Side-chain swaps in a nanobody against Helicobacter TsaE

The target is the tRNA threonylcarbamoyladenosine biosynthesis protein TsaE from Helicobacter.

Target sequence: MRANLDELDKVAAAILKDDFKGVVLLKGVVGSGKTTLVQACLKHLGLDIQATSPTFSLMHAYSESVFHYDFYMRDLEACLELGMLECLLEKGIHFVEWGDEKLEKILKKYDLAIKVVEIKTESTSRFYTIKIA

Starting nanobody, numbered sequentially along the chain: QVQLQESGGGLVQAGGSLRLSCAASGTISRRNVMGWYRQAPGKEREFVATISRRGSTRYADSVKGRFTISRDNAKNTVYLQMNSLKPEDTAVYYCAVVDWGGELHIYWGQGTQVTVSS

This is the structural model for those sequences.
Amino acid sequence: MRANLDELDKVAAAILKDDFKGVVLLKGVVGSGKTTLVQACLKHLGLDIQATSPTFSLMHAYSESVFHYDFYMRDLEACLELGMLECLLEKGIHFVEWGDEKLEKILKKYDLAIKVVEIKTESTSRFYTIKIA
Amino acid sequence: QVQLQESGGGLVQAGGSLRLSCAASGTISRRNVMGWYRQAPGKEREFVATISRRGSTRYADSVKGRFTISRDNAKNTVYLQMNSLKPEDTAVYYCAVVDWGGELHIYWGQGTQVTVSS
Repeated sequence: MRANLDELDKVAAAILKDDFKGVVLLKGVVGSGKTTLVQACLKHLGLDIQATSPTFSLMHAYSESVFHYDFYMRDLEACLELGMLECLLEKGIHFVEWGDEKLEKILKKYDLAIKVVEIKTESTSRFYTIKIA
Repeated sequence: QVQLQESGGGLVQAGGSLRLSCAASGTISRRNVMGWYRQAPGKEREFVATISRRGSTRYADSVKGRFTISRDNAKNTVYLQMNSLKPEDTAVYYCAVVDWGGELHIYWGQGTQVTVSS
């Protein structure tokens, strides 16, 4: 779906429809709007909190059931072995920046619901592809 | 702050057994995992086992079937029962607590030496 910044509520509603619980893998280049989309999702969930990418802290908990991860600077396998897998298995919604297909395969083994959201930049708007994995 | 104290390490003959204990002092959230890691001289620290508060376990392939992780939630204590020990199990064993009640925090113990003689 195509959206500009003031239409992100529609993208968030599509991602979170039917009271989705599981993992949302956010794909896009640097500056594509992954964290901005997380902000729109937090608003849709009724959370009045600023989204920030947890590049150095690995994870933010925005509530008892909403989590945000950034694996950009990290060895993913090492992070999972340090207990991040158990965090991702917690009931709730998990927004993941910079996850990869290896993470997706691991999470499928645990019967988690996974959505992949790809963001492509176009002129003054962005194109969002939402895929159930 | 969380502080971790390991005990139970020592010298043991190959084929023998040891039981490690690690008590966590301080406040940890209900969203945590406890685990064991080890580091042999000249090698990187490697994963051994983890256990969640609900008892879900994961093991490194090299220890499956020989090591058993358990925890006592009331005492905030994690245990590692090590059976059929091999010389290659010789390492410093570190206890860890990974707490994600808010932001992620990882707490490490000081380590306990395990030496397995042939």

All structures and binding outcomes described here come from computation, and none has been measured.

1. The swap S56R, in the nanobody's CDR2, is computed to be favorable. Serine only grazes target E86, whereas arginine lies against it and forms a salt bridge, and binder S52 now meets the same glutamate. A long, positive side chain appears to suit this acidic spot. The mutant becomes the parent sequence, on which further swaps are made and judged.

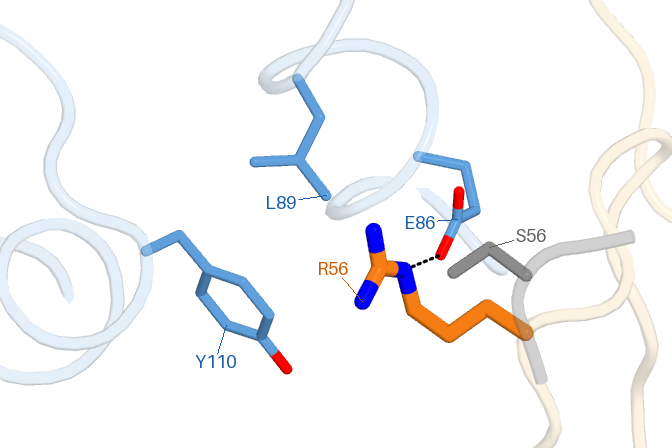
S56R is shown near target E86, L89 and Y110, with the old side chain gray, the new one orange and target residues blue. Only one of the repeated predictions is pictured each time, with dashes for its possible hydrogen bonds; a bond that most other predictions lack is treated as absent in the text.

2. R56K, at the same position, is disfavored by the calculation. Lysine keeps the charge but finds no lasting partner, and binder S52 loses touch with target E86, although binder T50 and R58 gain polar contacts there. Arginine's reach and broad guanidinium group probably matter as well as its charge, and R56 stays.

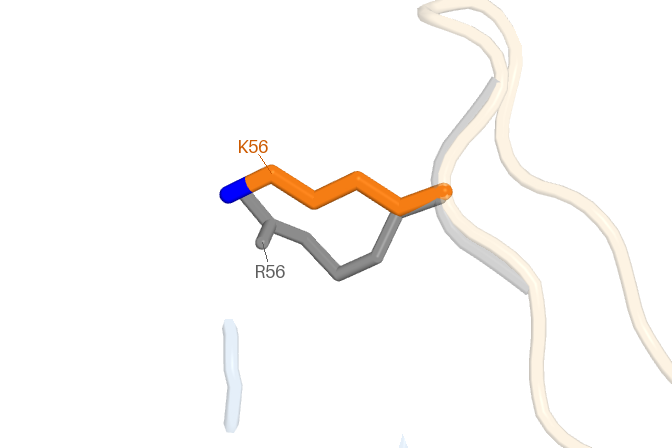
R56K is shown with the old binder laid onto the new pose and no target residue close enough to draw.

3. In CDR3, W100N is computed to be strongly unfavorable. Tryptophan rests against target M59, G83, E86 and C87, while the asparagine mutant cannot be placed reliably on the target. A small polar amide presumably cannot cover the surface that the indole ring buries. The parent sequence keeps W100.

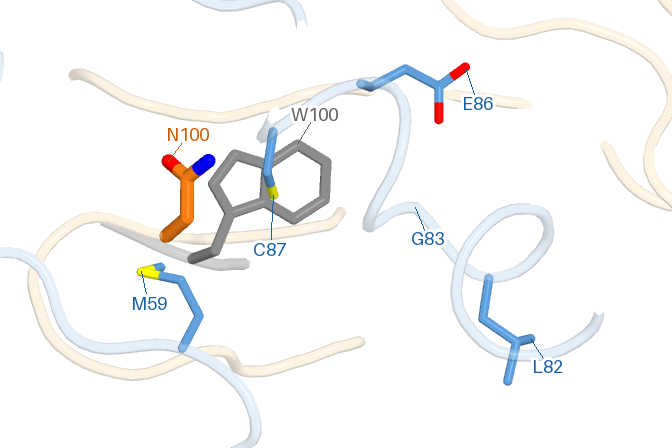
W100N is shown with target M59, L82, G83, E86 and C87.

4. The calculation disfavors S52R in CDR2. Serine sits against target E86; arginine instead hydrogen-bonds to that residue's backbone and pairs with target E90. Meanwhile, binder R56 loses its salt bridge, and binder F47 and I106 part from target E81 and L82, respectively. The new contacts seem to cost more than they return, so serine stays.

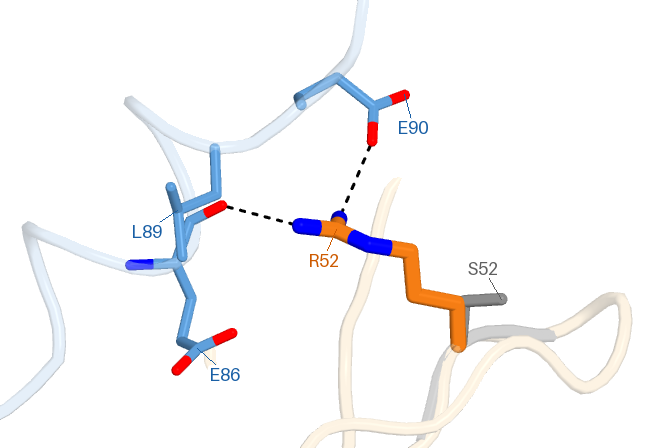
S52R is shown near target E86, L89 and E90, with the old binder laid onto the new pose.

5. L104P, in CDR3, is computed to be neutral. Proline preserves leucine's contact with target L58 and adds target M59, but the backbone hydrogen bond between binder G102 and target A61 disappears. Gain and loss may cancel, and the swap is not carried forward.

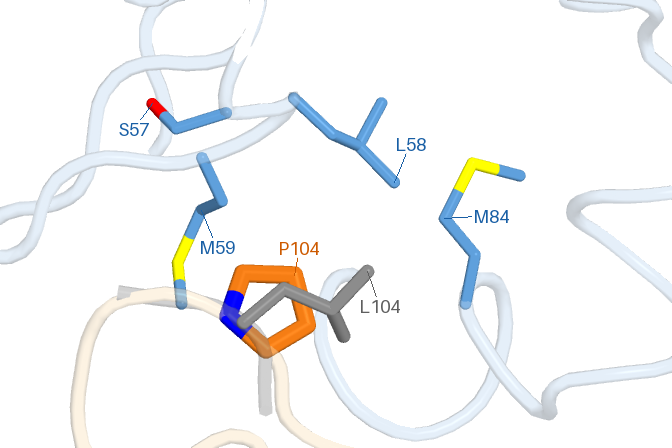
L104P is shown with target S57, L58, M59 and M84.

6. Reversing a CDR2 charge with R58E leaves the computed outcome about the same. Arginine only brushes target L80 and E81, and glutamate just skims L80, while binder I106 loses contact with target L82. Neither side chain at binder position 58 is much engaged, which may explain the indifference to charge. The parent sequence is unchanged.

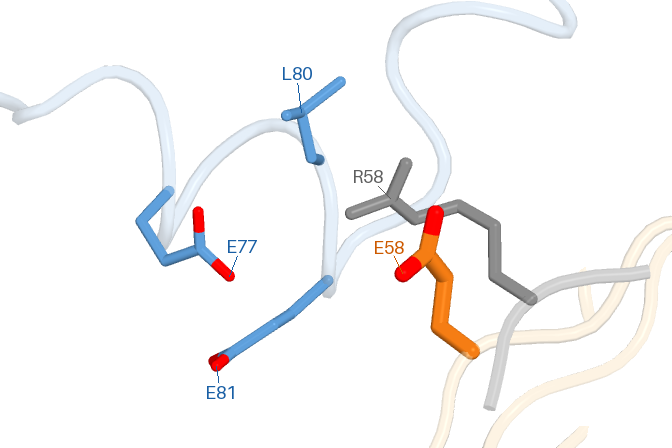
R58E is shown with target E77, L80 and E81.

7. The CDR2 mutant S52T is neither favored nor disfavored. Threonine lies against target E86 as serine does. That glutamate trades its salt bridge with binder R56 for one with binder R58 and gains a hydrogen bond from binder T50, while binder I106 leaves target L82. This looks like an even exchange, and the swap is set aside.

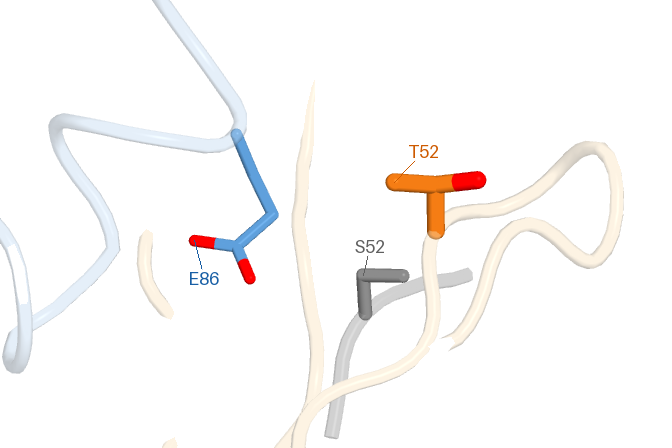
S52T is shown beside target E86.

8. G101S+G102I, in CDR3, is favored by the calculation and becomes the parent sequence. The contacts hardly explain why: S101 only grazes target M59 and A61, and I102 keeps the backbone hydrogen bond that glycine makes with A61. Replacing flexible glycines may steady the loop against this target strand, but neither swap can be credited alone.

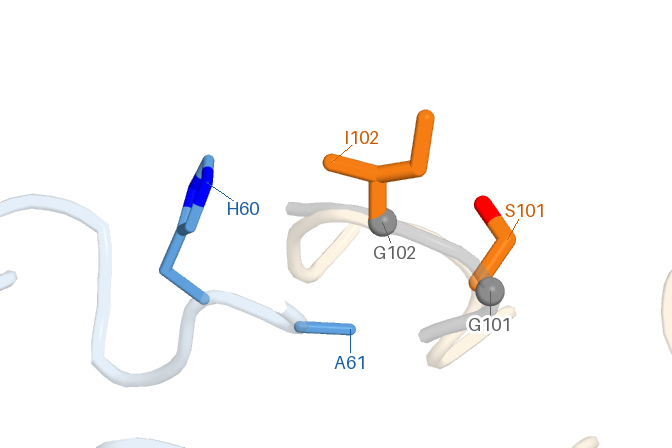
G101S+G102I is shown with target H60 and A61.

9. Further along CDR3, E103P+L104Y is computed to be strongly unfavorable and is dropped. Proline gives up glutamate's contact with target S57, while tyrosine still meets target L58. Binder W100 and I102 gain contacts, but in CDR1, R30 and R31 lose their salt bridges to target E64, and R31 leaves target F67. A rigid proline beside a bulky ring may shift how the nanobody sits, though their effects cannot be separated.

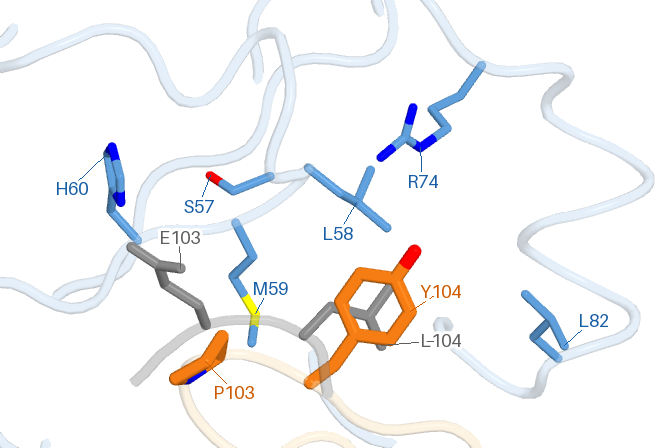
E103P+L104Y is shown with target S57, L58, M59, H60, R74 and L82.

10. The calculation disfavors R30G+T50V, which spans CDR1 and CDR2. Glycine removes arginine's salt bridges to target E64 and E90. Valine lacks the hydroxyl with which threonine can hydrogen-bond to the backbone of target E81, and it only brushes target E86. Neighboring contacts rearrange, apparently without compensating. Either polar loss could be responsible, and both original residues stay.

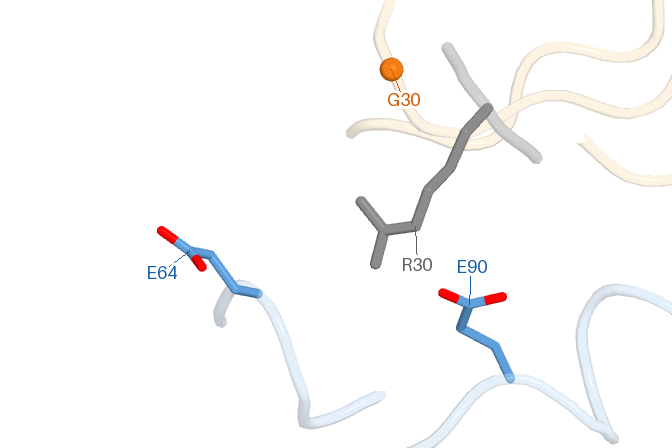
R30G is shown with target E64 and E90.

11. R31W, in CDR1, is strongly disfavored by the calculation. Arginine forms a salt bridge with target E64 and lies along target F67, C87 and E90, whereas the mutant yields no dependable binding geometry. A rigid, uncharged ring probably fits poorly where a flexible, positive chain runs between acidic and nonpolar groups. R31 is retained.

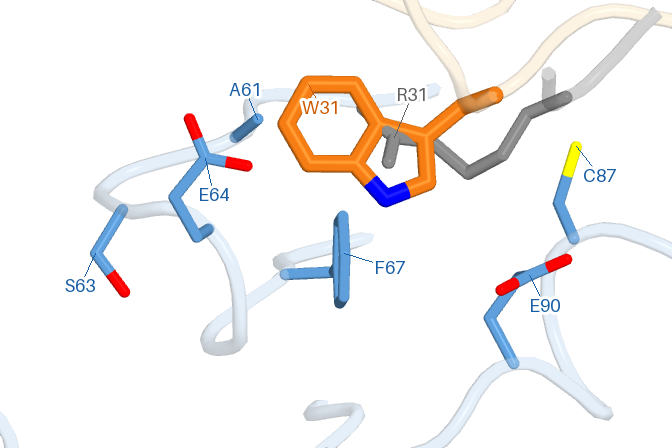
R31W is shown with target A61, S63, E64, F67, C87 and E90.

12. R58Y, in CDR2, is computed to be favorable and joins the parent sequence. Arginine touches target L80, while tyrosine covers both L80 and E81. Binder V33 also reaches target L82, and binder W100 gains a hydrogen bond to the backbone of target G83. The flat ring may seat the nanobody better on this helical stretch, even though binder R31 loses its salt bridge to target E64.

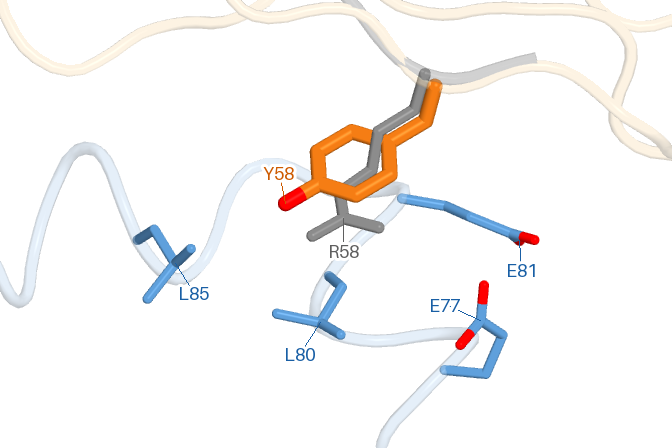
R58Y is shown with target E77, L80, E81 and L85.

13. The CDR3 swap W100V comes out of the calculation as unfavorable. Tryptophan here touches target L58, M59, Y69, L82, G83, M84 and C87 and hydrogen-bonds to the backbone of L82 and G83. Valine retains only the M84 and C87 contacts. As with asparagine, the likely problem is losing the large indole, for which hydrophobicity alone is no substitute. W100 stays.

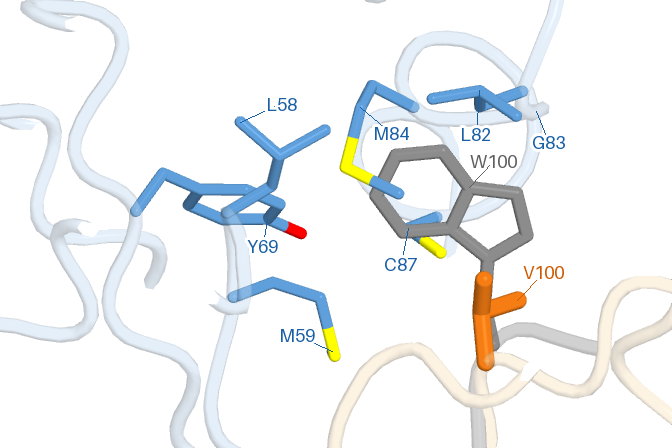
W100V is shown with target L58, M59, Y69, L82, G83, M84 and C87.

14. The calculation favors R54K+L104M, and both swaps enter the parent sequence. In CDR2, neither arginine nor lysine at position 54 holds a contact with the target. In CDR3, methionine meets target L58 as leucine does, and binder I106 gains contact with target L82. Flexible methionine might let the loop settle on this nonpolar patch, but the contacts do not show which swap helps.

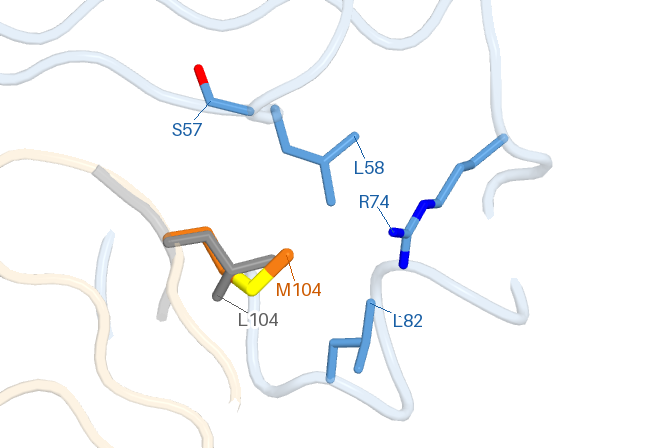
L104M is shown with target S57, L58, R74 and L82.

15. Y58F+I106Y, pairing CDR2 and CDR3 swaps, is computed to be unfavorable and is discarded. Phenylalanine still covers target L80 and E81, and the new tyrosine touches target L82 as isoleucine does, so the contacts offer no explanation. The missing hydroxyl at binder position 58 or the added bulk at 106 could be responsible.

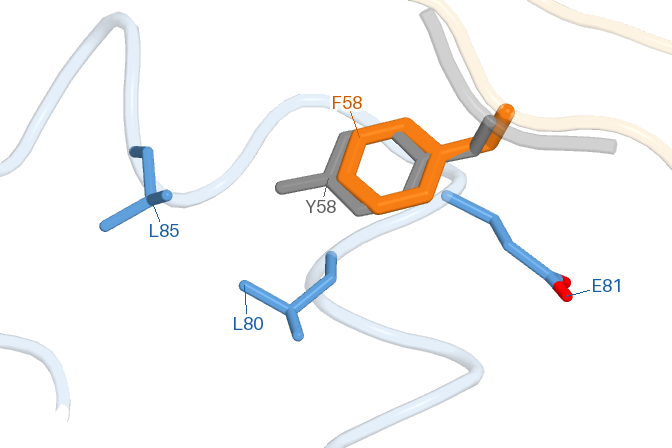
Y58F is shown with target L80, E81 and L85.

16. In the same two loops, Y58V+M104N is strongly disfavored by the calculation. The parent sequence sets tyrosine against target L80 and E81 and methionine against target L58, but the mutant's placement is too uncertain to interpret. Shrinking one side chain and making the other polar plausibly removes needed nonpolar surface, in unknown shares. Neither swap is kept.

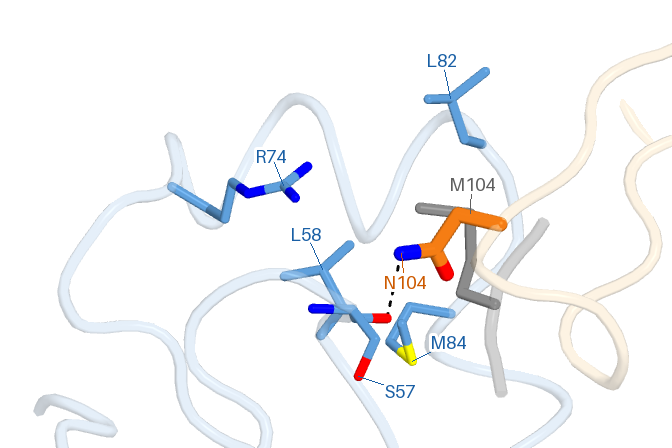
M104N is shown with target S57, L58, R74, L82 and M84.

17. With I102V in CDR3, the computed outcome is essentially unchanged. Both residues make the same backbone hydrogen bond to target A61, an interaction that should not depend on isoleucine's extra carbon. The parent sequence keeps I102.

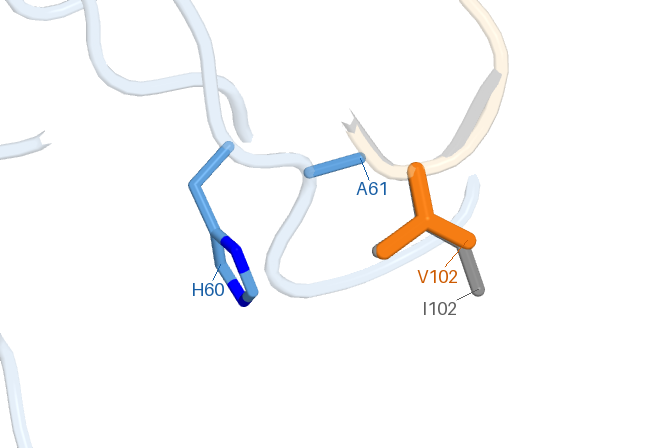
I102V is shown with target H60 and A61.

The best design overall carries R54K+S56R+R58Y+G101S+G102I+L104M. The calculation strongly favors it over the starting nanobody, and its interface is predicted with confidence.

Final sequence: QVQLQESGGGLVQAGGSLRLSCAASGTISRRNVMGWYRQAPGKEREFVATISRKGRTYYADSVKGRFTISRDNAKNTVYLQMNSLKPEDTAVYYCAVVDWSIEMHIYWGQGTQVTVSS

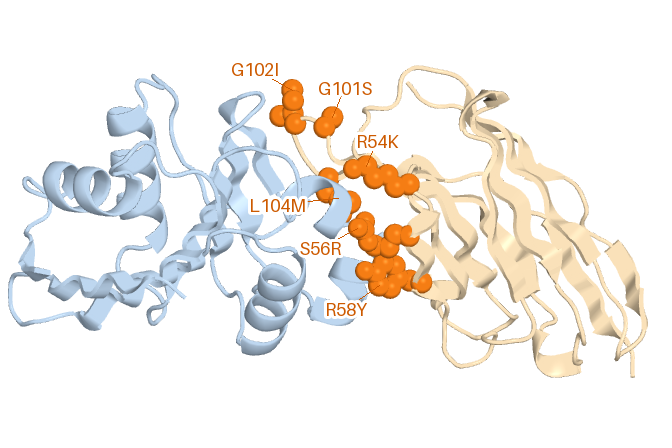
The final complex is shown with the target pale blue, the binder pale orange and the side chains that differ from the start as orange spheres.

Against this target, the predictions favor a binder with a large aromatic anchor. Binder W100 supplies it, covering the mostly nonpolar surface of target L58, M59, L82, G83, M84 and C87. Around it, binder M104 meets target L58, binder V33, V98 and I106 gather on target L82, and a tyrosine at binder position 58 lies across target L80 and E81. Beside the target strand at A61, serine and isoleucine together are preferred to glycines at binder positions 101 and 102, and valine serves about equally at 102.

Along the target's acidic edge, the predictions favor arginine at particular places: binder R56 paired with target E86, and binder R31 stretched along target F67, C87 and E90. A small serine or threonine suits binder position 52. Binder R30, paired with target E90, and binder T50, bonded to the backbone of target E81, also appear worth keeping, though they are tested only together.

The swaps to avoid, by these predictions, are a smaller residue at binder position 100, tryptophan at 31, lysine at 56 and arginine at 52. E103P+L104Y, Y58F+I106Y and Y58V+M104N are disfavored as pairs, so the calculation prefers to keep E103, M104, I106 and Y58 around the tryptophan anchor.